Engineer: What is the target, and what are we starting from?

Analyst: The target is a DUF3343 domain-containing protein from Candidatus Coproplasma, and the binder is a nanobody. "DUF" marks a domain of unknown function. Every structure and every binding effect discussed here is computed; nothing has been measured.

Target sequence: MTEILAVFRSRTQAIDCKTKLCAHGVPAAVVATPSELKLGCGFSVKFPAGIQKTAKLIIARAGYSAFYGYVSMISGPNGYFIKKR
Starting binder sequence: EVQLVESGGGLVQAGGSLRLSCAASGSISSIKEMGWYRQAPGKQRVVVASITGGGRIDYSNSVKGRFTISRDNAKNTVYLQMNSLKPEDTAVYYCWLETSTYTPYWGQGTQVTVSS

Folding the sequences together gives this model.
Amino acid sequence: MTEILAVFRSRTQAIDCKTKLCAHGVPAAVVATPSELKLGCGFSVKFPAGIQKTAKLIIARAGYSAFYGYVSMISGPNGYFIKKR
Amino acid sequence: EVQLVESGGGLVQAGGSLRLSCAASGSISSIKEMGWYRQAPGKQRVVVASITGGGRIDYSNSVKGRFTISRDNAKNTVYLQMNSLKPEDTAVYYCWLETSTYTPYWGQGTQVTVSS
Repeated sequence: MTEILAVFRSRTQAIDCKTKLCAHGVPAAVVATPSELKLGCGFSVKFPAGIQKTAKLIIARAGYSAFYGYVSMISGPNGYFIKKR
Repeated sequence: EVQLVESGGGLVQAGGSLRLSCAASGSISSIKEMGWYRQAPGKQRVVVASITGGGRIDYSNSVKGRFTISRDNAKNTVYLQMNSLKPEDTAVYYCWLETSTYTPYWGQGTQVTVSS
């Protein structure tokens, strides 16, 4: 239920990130960056928090120029909130 | 299964203080983080304060210096001491807990109302 968003300014890099994560067995999806972050138009790659060490290593090795950082999305029955790490 | 019970909300005059408590019960394997978020009418849910099992504390900028989070590990209870309260602090305050397996749990919320 807790998920990590890898925040990107580039749709192309977000899609590549998602593809690379999926190729390494990390379930990932591209989503619009939540408006709460006030980053304008952007895309994020969502993956489970339980596999974040593997995911973060893959992303770090890829060296994406449009990568901003990570936030946590904590979801429950009544919605979600965002927590910066 | 974990249940969270908040207490300590209420009506207080501006400049006053309140202390919120949140007790976690049930089958708690390991707590990674506990904290508080709030939702004012017509506003988004925002994190107020959090504390990790290792003791790392984070506050939102709007409450720094006025609110203090603390935790009693023996009781699996988190507290939020709210001082110098302002009308802008009026909201429903929710406790949350995240386990070491990244499972979140939520309280029912407690109303805090700050009058001028």

Engineer: Where does the binder sit, and what holds it there?

Analyst: Mostly on the target's strand residues I74 to G76 and Y80 to K83, with its N-terminal M1 and T2, the A49 to Q52 stretch, and R85 nearby. Residues are numbered sequentially along each chain. In the starting model, the binder's E33 (CDR1) forms salt bridges with the target's K83 and R85, D58 (CDR2) forms another with K83, and S50 (CDR2) hydrogen-bonds to K83. In CDR3, W96 lies against I74, F81 and K83, E98 hydrogen-bonds to T2, Y102 reaches T2, A49, G50 and Q52, and P104 touches M1 and I74. Framework residues Y37, V47 and W106 cover F81. The binder's K32 and R56 bring positive charge near positively charged target residues.

Engineer: True or false: P104I, in CDR3, strengthens binding to the target.

Analyst: False; predicted binding gets much weaker, so the baseline stays as it is. P104 rests on the target's M1 and I74, while the model finds no reliable placement for I104. Isoleucine is also hydrophobic, so the contacts alone don't explain so large a loss.

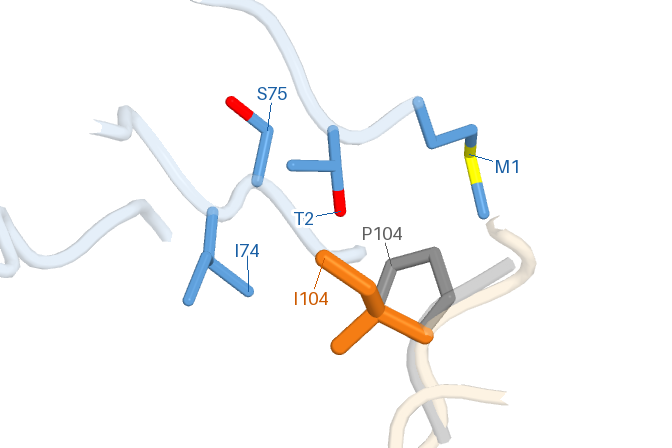
Close-up of P104I laid onto the earlier design's pose, with the old side chain in gray, the new one in orange and the target's M1, T2, I74 and S75 in blue. Each close-up shows one of several predicted models, with close polar atoms joined by dashes; the text follows the consensus of the predictions, so the two can differ.

Engineer: Does the double mutant Y102W and P104T, both in CDR3, render the binder less effective at binding the target?

Analyst: No, it is predicted to be more effective, and both mutations enter the baseline. Y102 hydrogen-bonds to T2 through its backbone and to Q52, and touches A49 and G50. W102 keeps a backbone link to T2 and lies against T2, A49 and Q52. T104 still touches M1 and I74, and its side chain adds hydrogen bonds to the backbone of M1 and S75. A larger aromatic surface plus a new polar group may explain the gain, though the two mutations aren't separated.

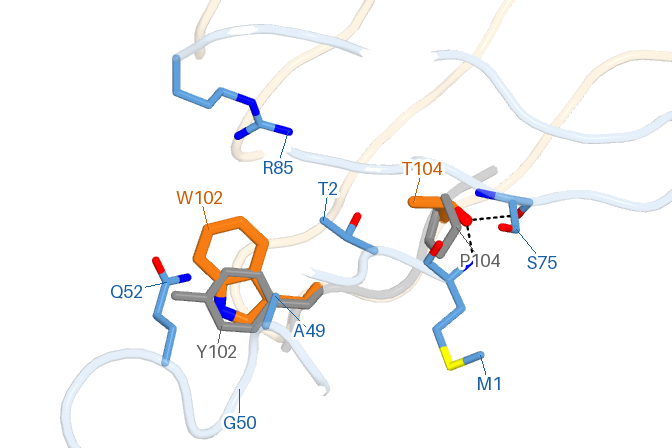
Close-up of Y102W and P104T, with the target's M1, T2, A49, G50, Q52, S75 and R85.

Engineer: Would a mutant with I57L in CDR2, plus W102Y and T104P in CDR3, hurt the binder's grip on the target?

Analyst: Yes, it is predicted to weaken binding, so the baseline holds. Y102 regains its hydrogen bond to Q52 and a second backbone one to T2, but loses tryptophan's contact with T2's side of the site. P104 keeps M1 and I74 but can't replace threonine's side-chain hydrogen bonds, a likely part of the loss. Position 57 has no steady target contact with either residue.

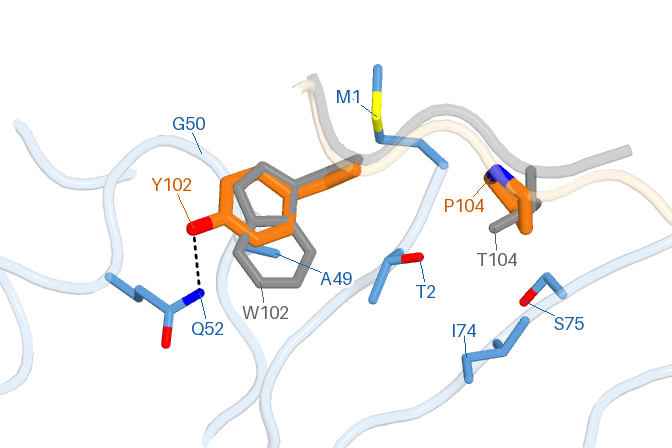
Close-up of W102Y and T104P, with the target's M1, T2, A49, G50, Q52, I74 and S75.

Engineer: Had the designers chosen K32D in CDR1 with W102N and T104I in CDR3, would the binder have held onto the target more firmly?

Analyst: No, far less firmly, according to the predictions, and the baseline is unchanged. None of the three new residues settles into a reliable position. K32 only grazes the target's R85, so an acidic residue there looks reasonable on charge. Asparagine, however, lacks the aromatic surface W102 lays on T2, A49 and Q52, which may contribute to the loss. The mutant can't say which mutation does the most harm.

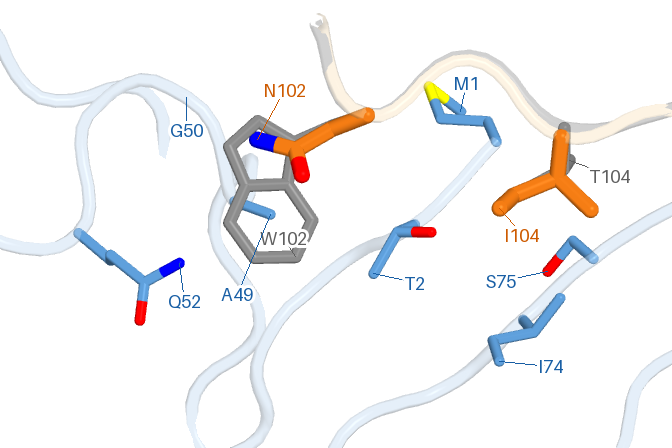
Close-up of W102N and T104I laid onto the earlier design's pose, with the target's M1, T2, A49, G50, Q52, I74 and S75.

Engineer: True or false: relative to the baseline, I57T in CDR2 with T99D and T104N in CDR3 would favor binding to the target.

Analyst: True, by prediction, and all three mutations join the baseline. T104 bonds to the backbone of M1 and S75 and touches M1 and I74; N104 instead hydrogen-bonds to T2 and keeps I74. Neither T57 nor D99 makes a steady target contact, as was true of the residues they replace. The binder's R45 even loses its touch on G79. The contacts don't account for the gain, and no single mutation can claim it.

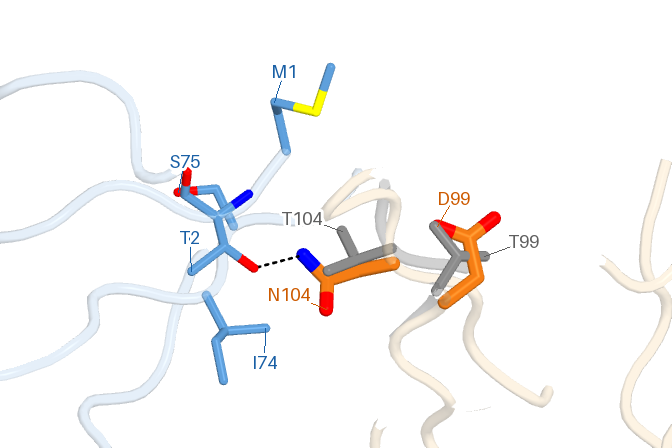
Close-up of T104N and T99D, with the target's M1, T2, I74 and S75.

Engineer: Does the triple CDR3 mutant W96F, E98T and N104G compromise binding relative to the baseline?

Analyst: Yes, the predictions say it compromises it severely, so none of it is kept. In the baseline, W96 covers I74, F81 and K83, E98 hydrogen-bonds to T2 and pairs with R85, and N104 bonds to T2 and touches I74. None of the replacements is placed reliably. Threonine has no charge to offer R85 and glycine has no side chain to offer T2, so lost polar contacts are a fair inference, shared among the three.

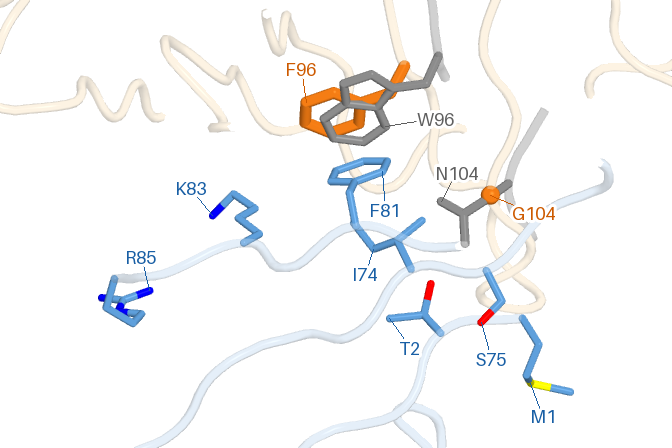
Close-up of W96F and N104G, with the target's M1, T2, I74, S75, F81, K83 and R85.

Engineer: True or false: E33D in CDR1 with T101L in CDR3 strengthens binding to the target.

Analyst: False; predicted binding gets much weaker, and the baseline stays. D33 keeps the salt bridges to K83 and R85 but no longer lies along K83. Around it, S50 and D58 lose their bonds to K83, and Q44 loses its contact with E36. Aspartate is one carbon shorter than glutamate, which may be why the charge survives but the fit doesn't. T101 only grazes M1, and L101 has no steady contact, though its share isn't isolated.

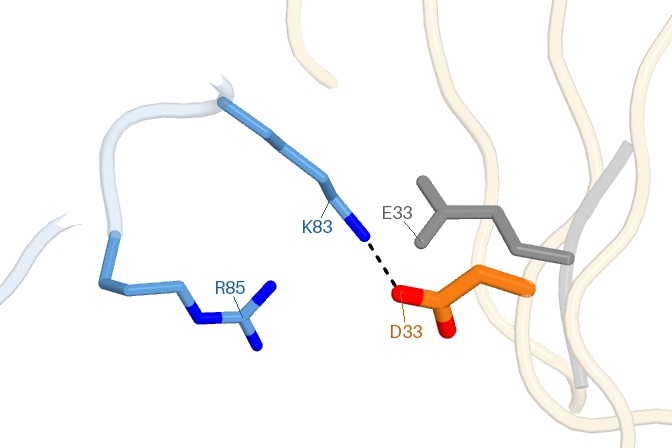
Close-up of E33D, with the target's K83 and R85.

Engineer: Does E98L, in CDR3, render the binder less effective at binding the target?

Analyst: Yes, much less effective in the predictions, so E98 stays in the baseline. E98 hydrogen-bonds to T2 and forms a salt bridge with R85. Leucine can do neither, and the model can't place it reliably. As a single mutation, this points directly at position 98: the likely cause is losing a charged, polar side chain beside a positive one.

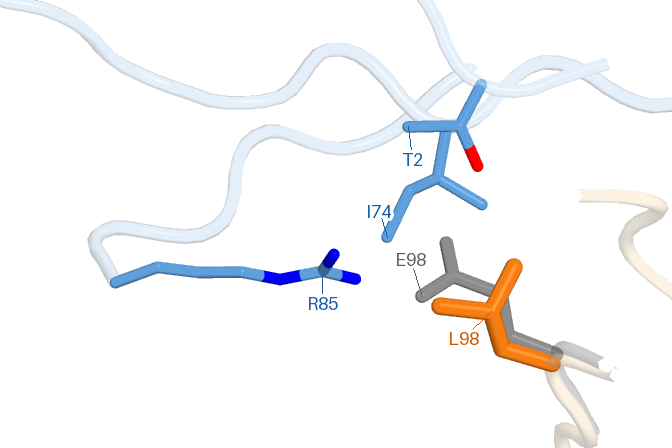
Close-up of E98L laid onto the earlier design's pose, with the target's T2, I74 and R85.

Engineer: Would W102D, in CDR3, hurt the binder's grip on the target?

Analyst: Yes, it is predicted to weaken binding greatly, and W102 remains in the baseline. W102 links to T2 through its backbone and lies against T2, A49 and Q52. D102 has no dependable placement. A small, charged side chain can't supply that broad aromatic surface, which is the probable reason, and here no other mutation clouds the picture.

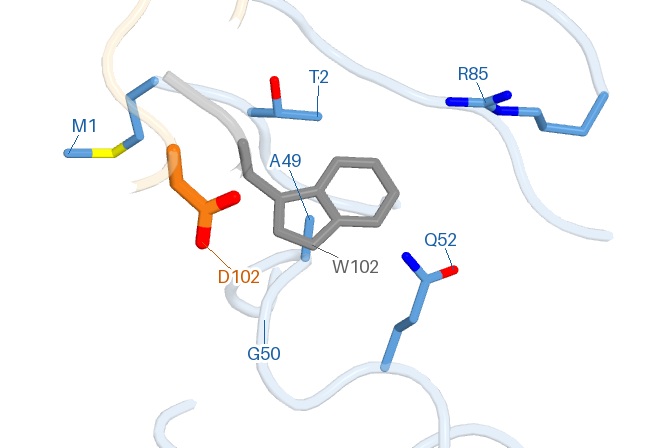
Close-up of W102D, with the target's M1, T2, A49, G50, Q52 and R85.

Engineer: Had the designers chosen W102Y and N104P, both in CDR3, would the binder have held onto the target more firmly?

Analyst: No, far less firmly, by prediction, so the baseline keeps W102 and N104. Y102 is well connected on paper, with backbone hydrogen bonds to T2, another bond to Q52, and contact with A49 and G50. P104 touches M1 and I74 but gives up N104's hydrogen bond to T2, a plausible part of the cost. The two mutations can't be told apart here.

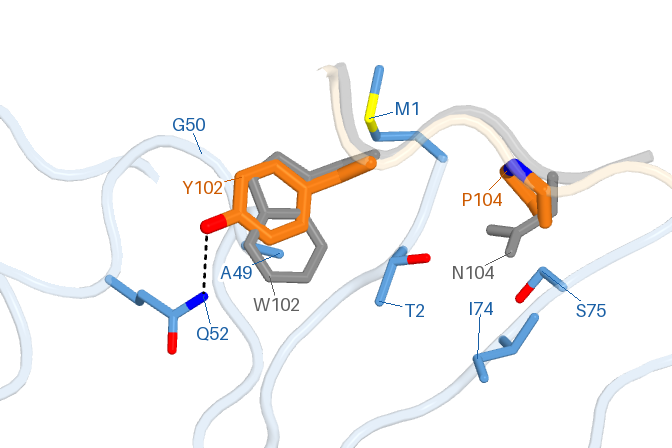
Close-up of W102Y and N104P, with the target's M1, T2, A49, G50, Q52, I74 and S75.

Engineer: True or false: relative to the baseline, K32R in CDR1 would favor binding to the target.

Analyst: True, in the predictions, and R32 joins the baseline. Neither K32 nor R32 makes a steady target contact, and both are positively charged. The effect belongs to this mutation alone, but the contacts don't explain it.

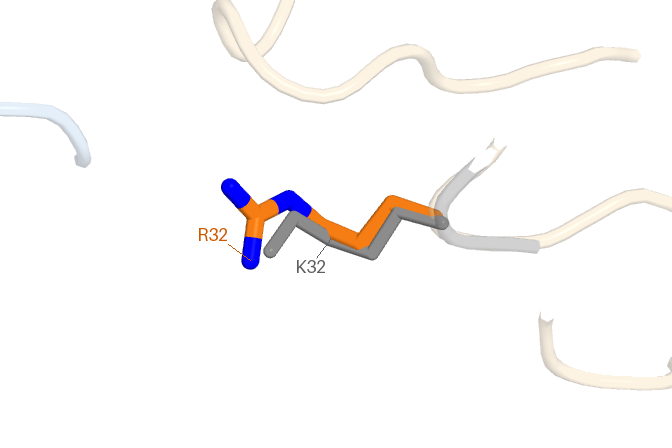
Close-up of K32R, with no target residue close enough to be drawn.

Engineer: Does S50W in CDR2 with T101W in CDR3 compromise binding relative to the baseline?

Analyst: Yes, it is predicted to compromise it badly, and neither mutation is kept. S50 is a small residue hydrogen-bonded to K83, and T101 just brushes M1. Neither tryptophan finds a reliable position. Two much bulkier side chains may simply not fit, but the mutant doesn't show which one matters more.

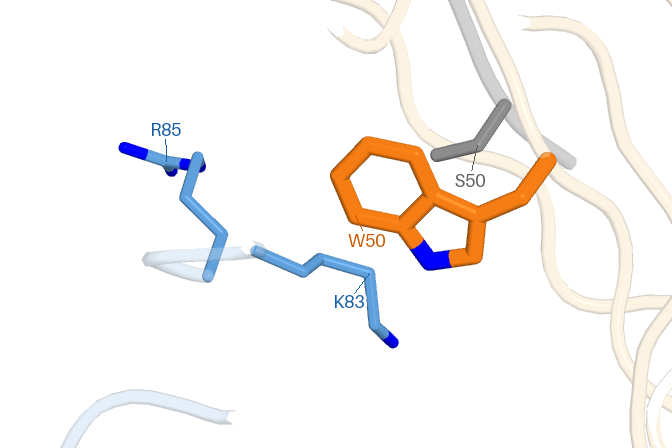
Close-up of S50W, with the target's K83 and R85.

Engineer: True or false: S50D in CDR2 with T103P in CDR3 strengthens binding to the target.

Analyst: False; predicted binding gets much weaker, and the baseline is unchanged. S50 hydrogen-bonds to K83, and T103 makes only a marginal contact with M1. Both new residues lack a trustworthy placement. On charge alone, aspartate should suit K83, so the contacts don't explain the loss, and T103P may share the blame.

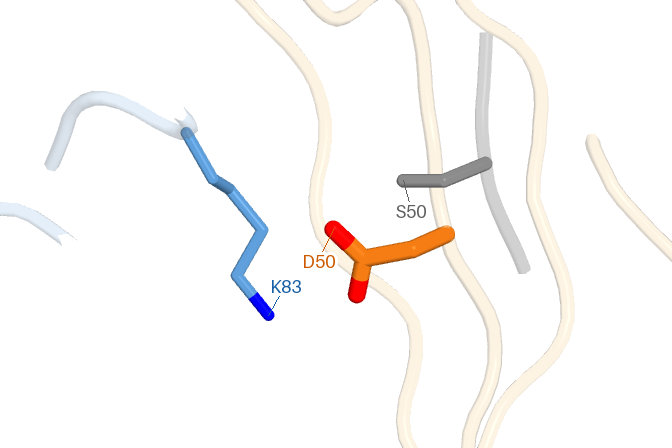
Close-up of S50D, with the target's K83.

Engineer: Does E33Y, in CDR1, render the binder less effective at binding the target?

Analyst: Yes, far less effective, the model predicts, so E33 stays. E33 lies along K83 and forms salt bridges with K83 and R85. Y33 isn't placed reliably. Tyrosine carries no negative charge to answer those two positive residues, which is the likely reason for the loss.

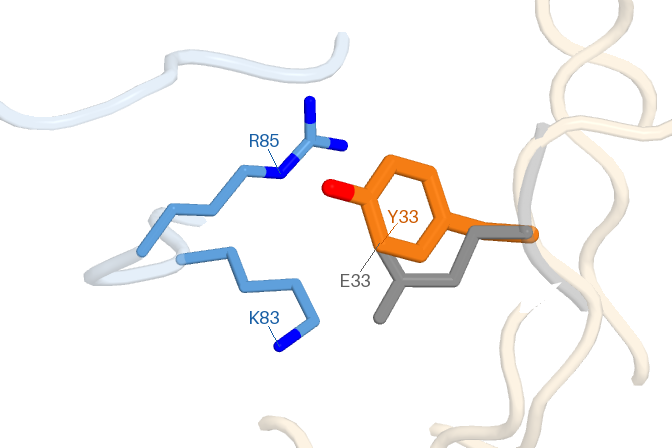
Close-up of E33Y laid onto the earlier design's pose, with the target's K83 and R85.

Engineer: Would S50V, in CDR2, hurt the binder's grip on the target?

Analyst: Yes, it is predicted to weaken binding greatly, and S50 is retained. V50 has no steady target contact, and the whole pose shifts. Y37 moves from F81 to I74, E33 leaves the side of K83, and Q44 loses its hydrogen bond to S35. R45 gains F81 and E98 gains a salt bridge with K83, without rescuing the prediction. Valine is close to serine in size but can't hydrogen-bond through its side chain, so the lost polar contact with K83 is the likely trigger.

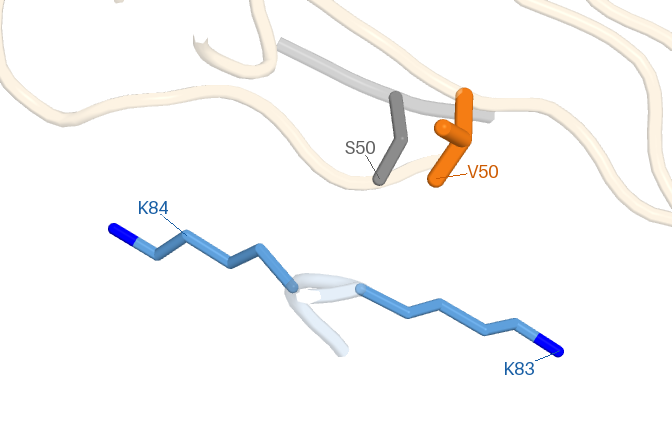
Close-up of S50V, with the target's K83 and K84.

Engineer: Had the designers chosen E33S in CDR1 with D58K in CDR2, would the binder have held onto the target more firmly?

Analyst: No, much less firmly, by prediction, and the baseline stands. S33 only skims K83, where E33 had salt bridges to K83 and R85. D58 gives up its salt bridge with K83; K58 gains a hydrogen bond to the backbone of R85. S50's bond to K83 goes too. Removing two negative charges and adding a positive one beside a positive patch probably explains the loss, though not how it divides.

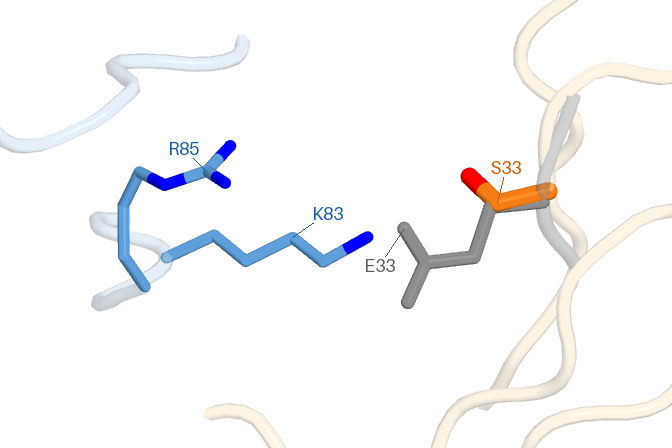
Close-up of E33S, with the target's K83 and R85.

Engineer: True or false: relative to the baseline, E33D in CDR1 with E98L in CDR3 would favor binding to the target.

Analyst: False; it is predicted to disfavor binding strongly, so the baseline keeps both glutamates. E33 serves K83 and R85, while E98 serves T2 and R85. Neither D33 nor L98 is placed reliably. Leucine's lack of charge beside R85 is a likely contributor, in line with E98L on its own.

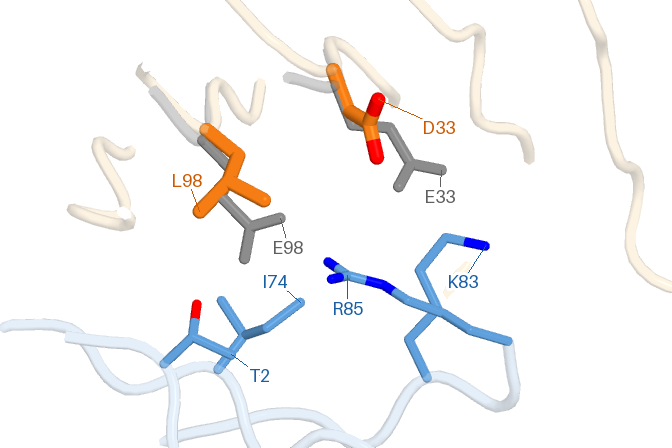
Close-up of E98L and E33D laid onto the earlier design's pose, with the target's T2, I74, K83 and R85.

Engineer: Which design comes out best overall?

Analyst: The baseline that includes K32R. It differs from the start by K32R, I57T, T99D, Y102W and P104N, and is predicted to bind far better, with moderate confidence in its modelled interface.

Final binder sequence: EVQLVESGGGLVQAGGSLRLSCAASGSISSIREMGWYRQAPGKQRVVVASITGGGRTDYSNSVKGRFTISRDNAKNTVYLQMNSLKPEDTAVYYCWLEDSTWTNYWGQGTQVTVSS

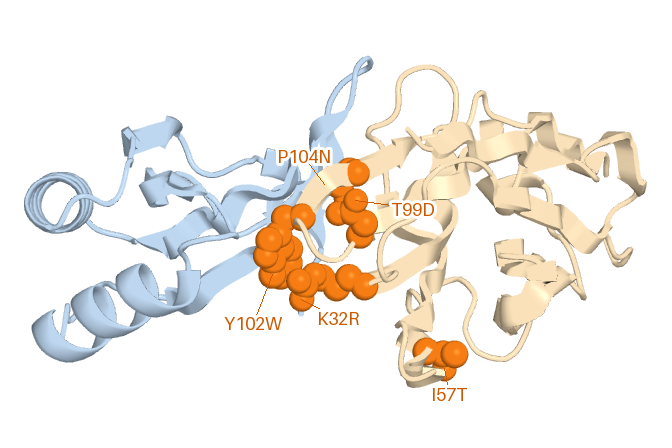
The whole final complex, with the target in pale blue, the binder in pale orange and the side chains that differ from the start as orange spheres.

Engineer: So what does this target want from a binder?

Analyst: The predictions favor negative charge facing the target's K83 and R85. Position 33 wants glutamate: tyrosine alone fails badly, and aspartate and serine fail in combinations. Position 98 also wants glutamate, for T2 and R85; leucine alone is very costly. D58 pairs with K83 and looks worth keeping, though its only replacement came alongside E33S. Position 50 favors a small, polar serine; valine alone fails, and tryptophan and aspartate fail in company.

At 102, a broad aromatic suits T2, A49 and Q52. Aspartate alone fails there, while tryptophan's edge over tyrosine is seen only with changes at 104. Position 104 seems to prefer a polar threonine or asparagine, but those gains were shared; isoleucine alone failed in the starting design. W96, Y37, V47 and W106 cover the greasy surface around I74 and F81. Only W96 was altered, in a failed triple, so keeping them is a cautious default. Arginine at 32 is favored for reasons the contacts don't reveal.

Avoid removing acids near K83 and R85, swapping S50 for something bulky or greasy, and judging a mutant by its number of hydrogen bonds: Y102 had plenty.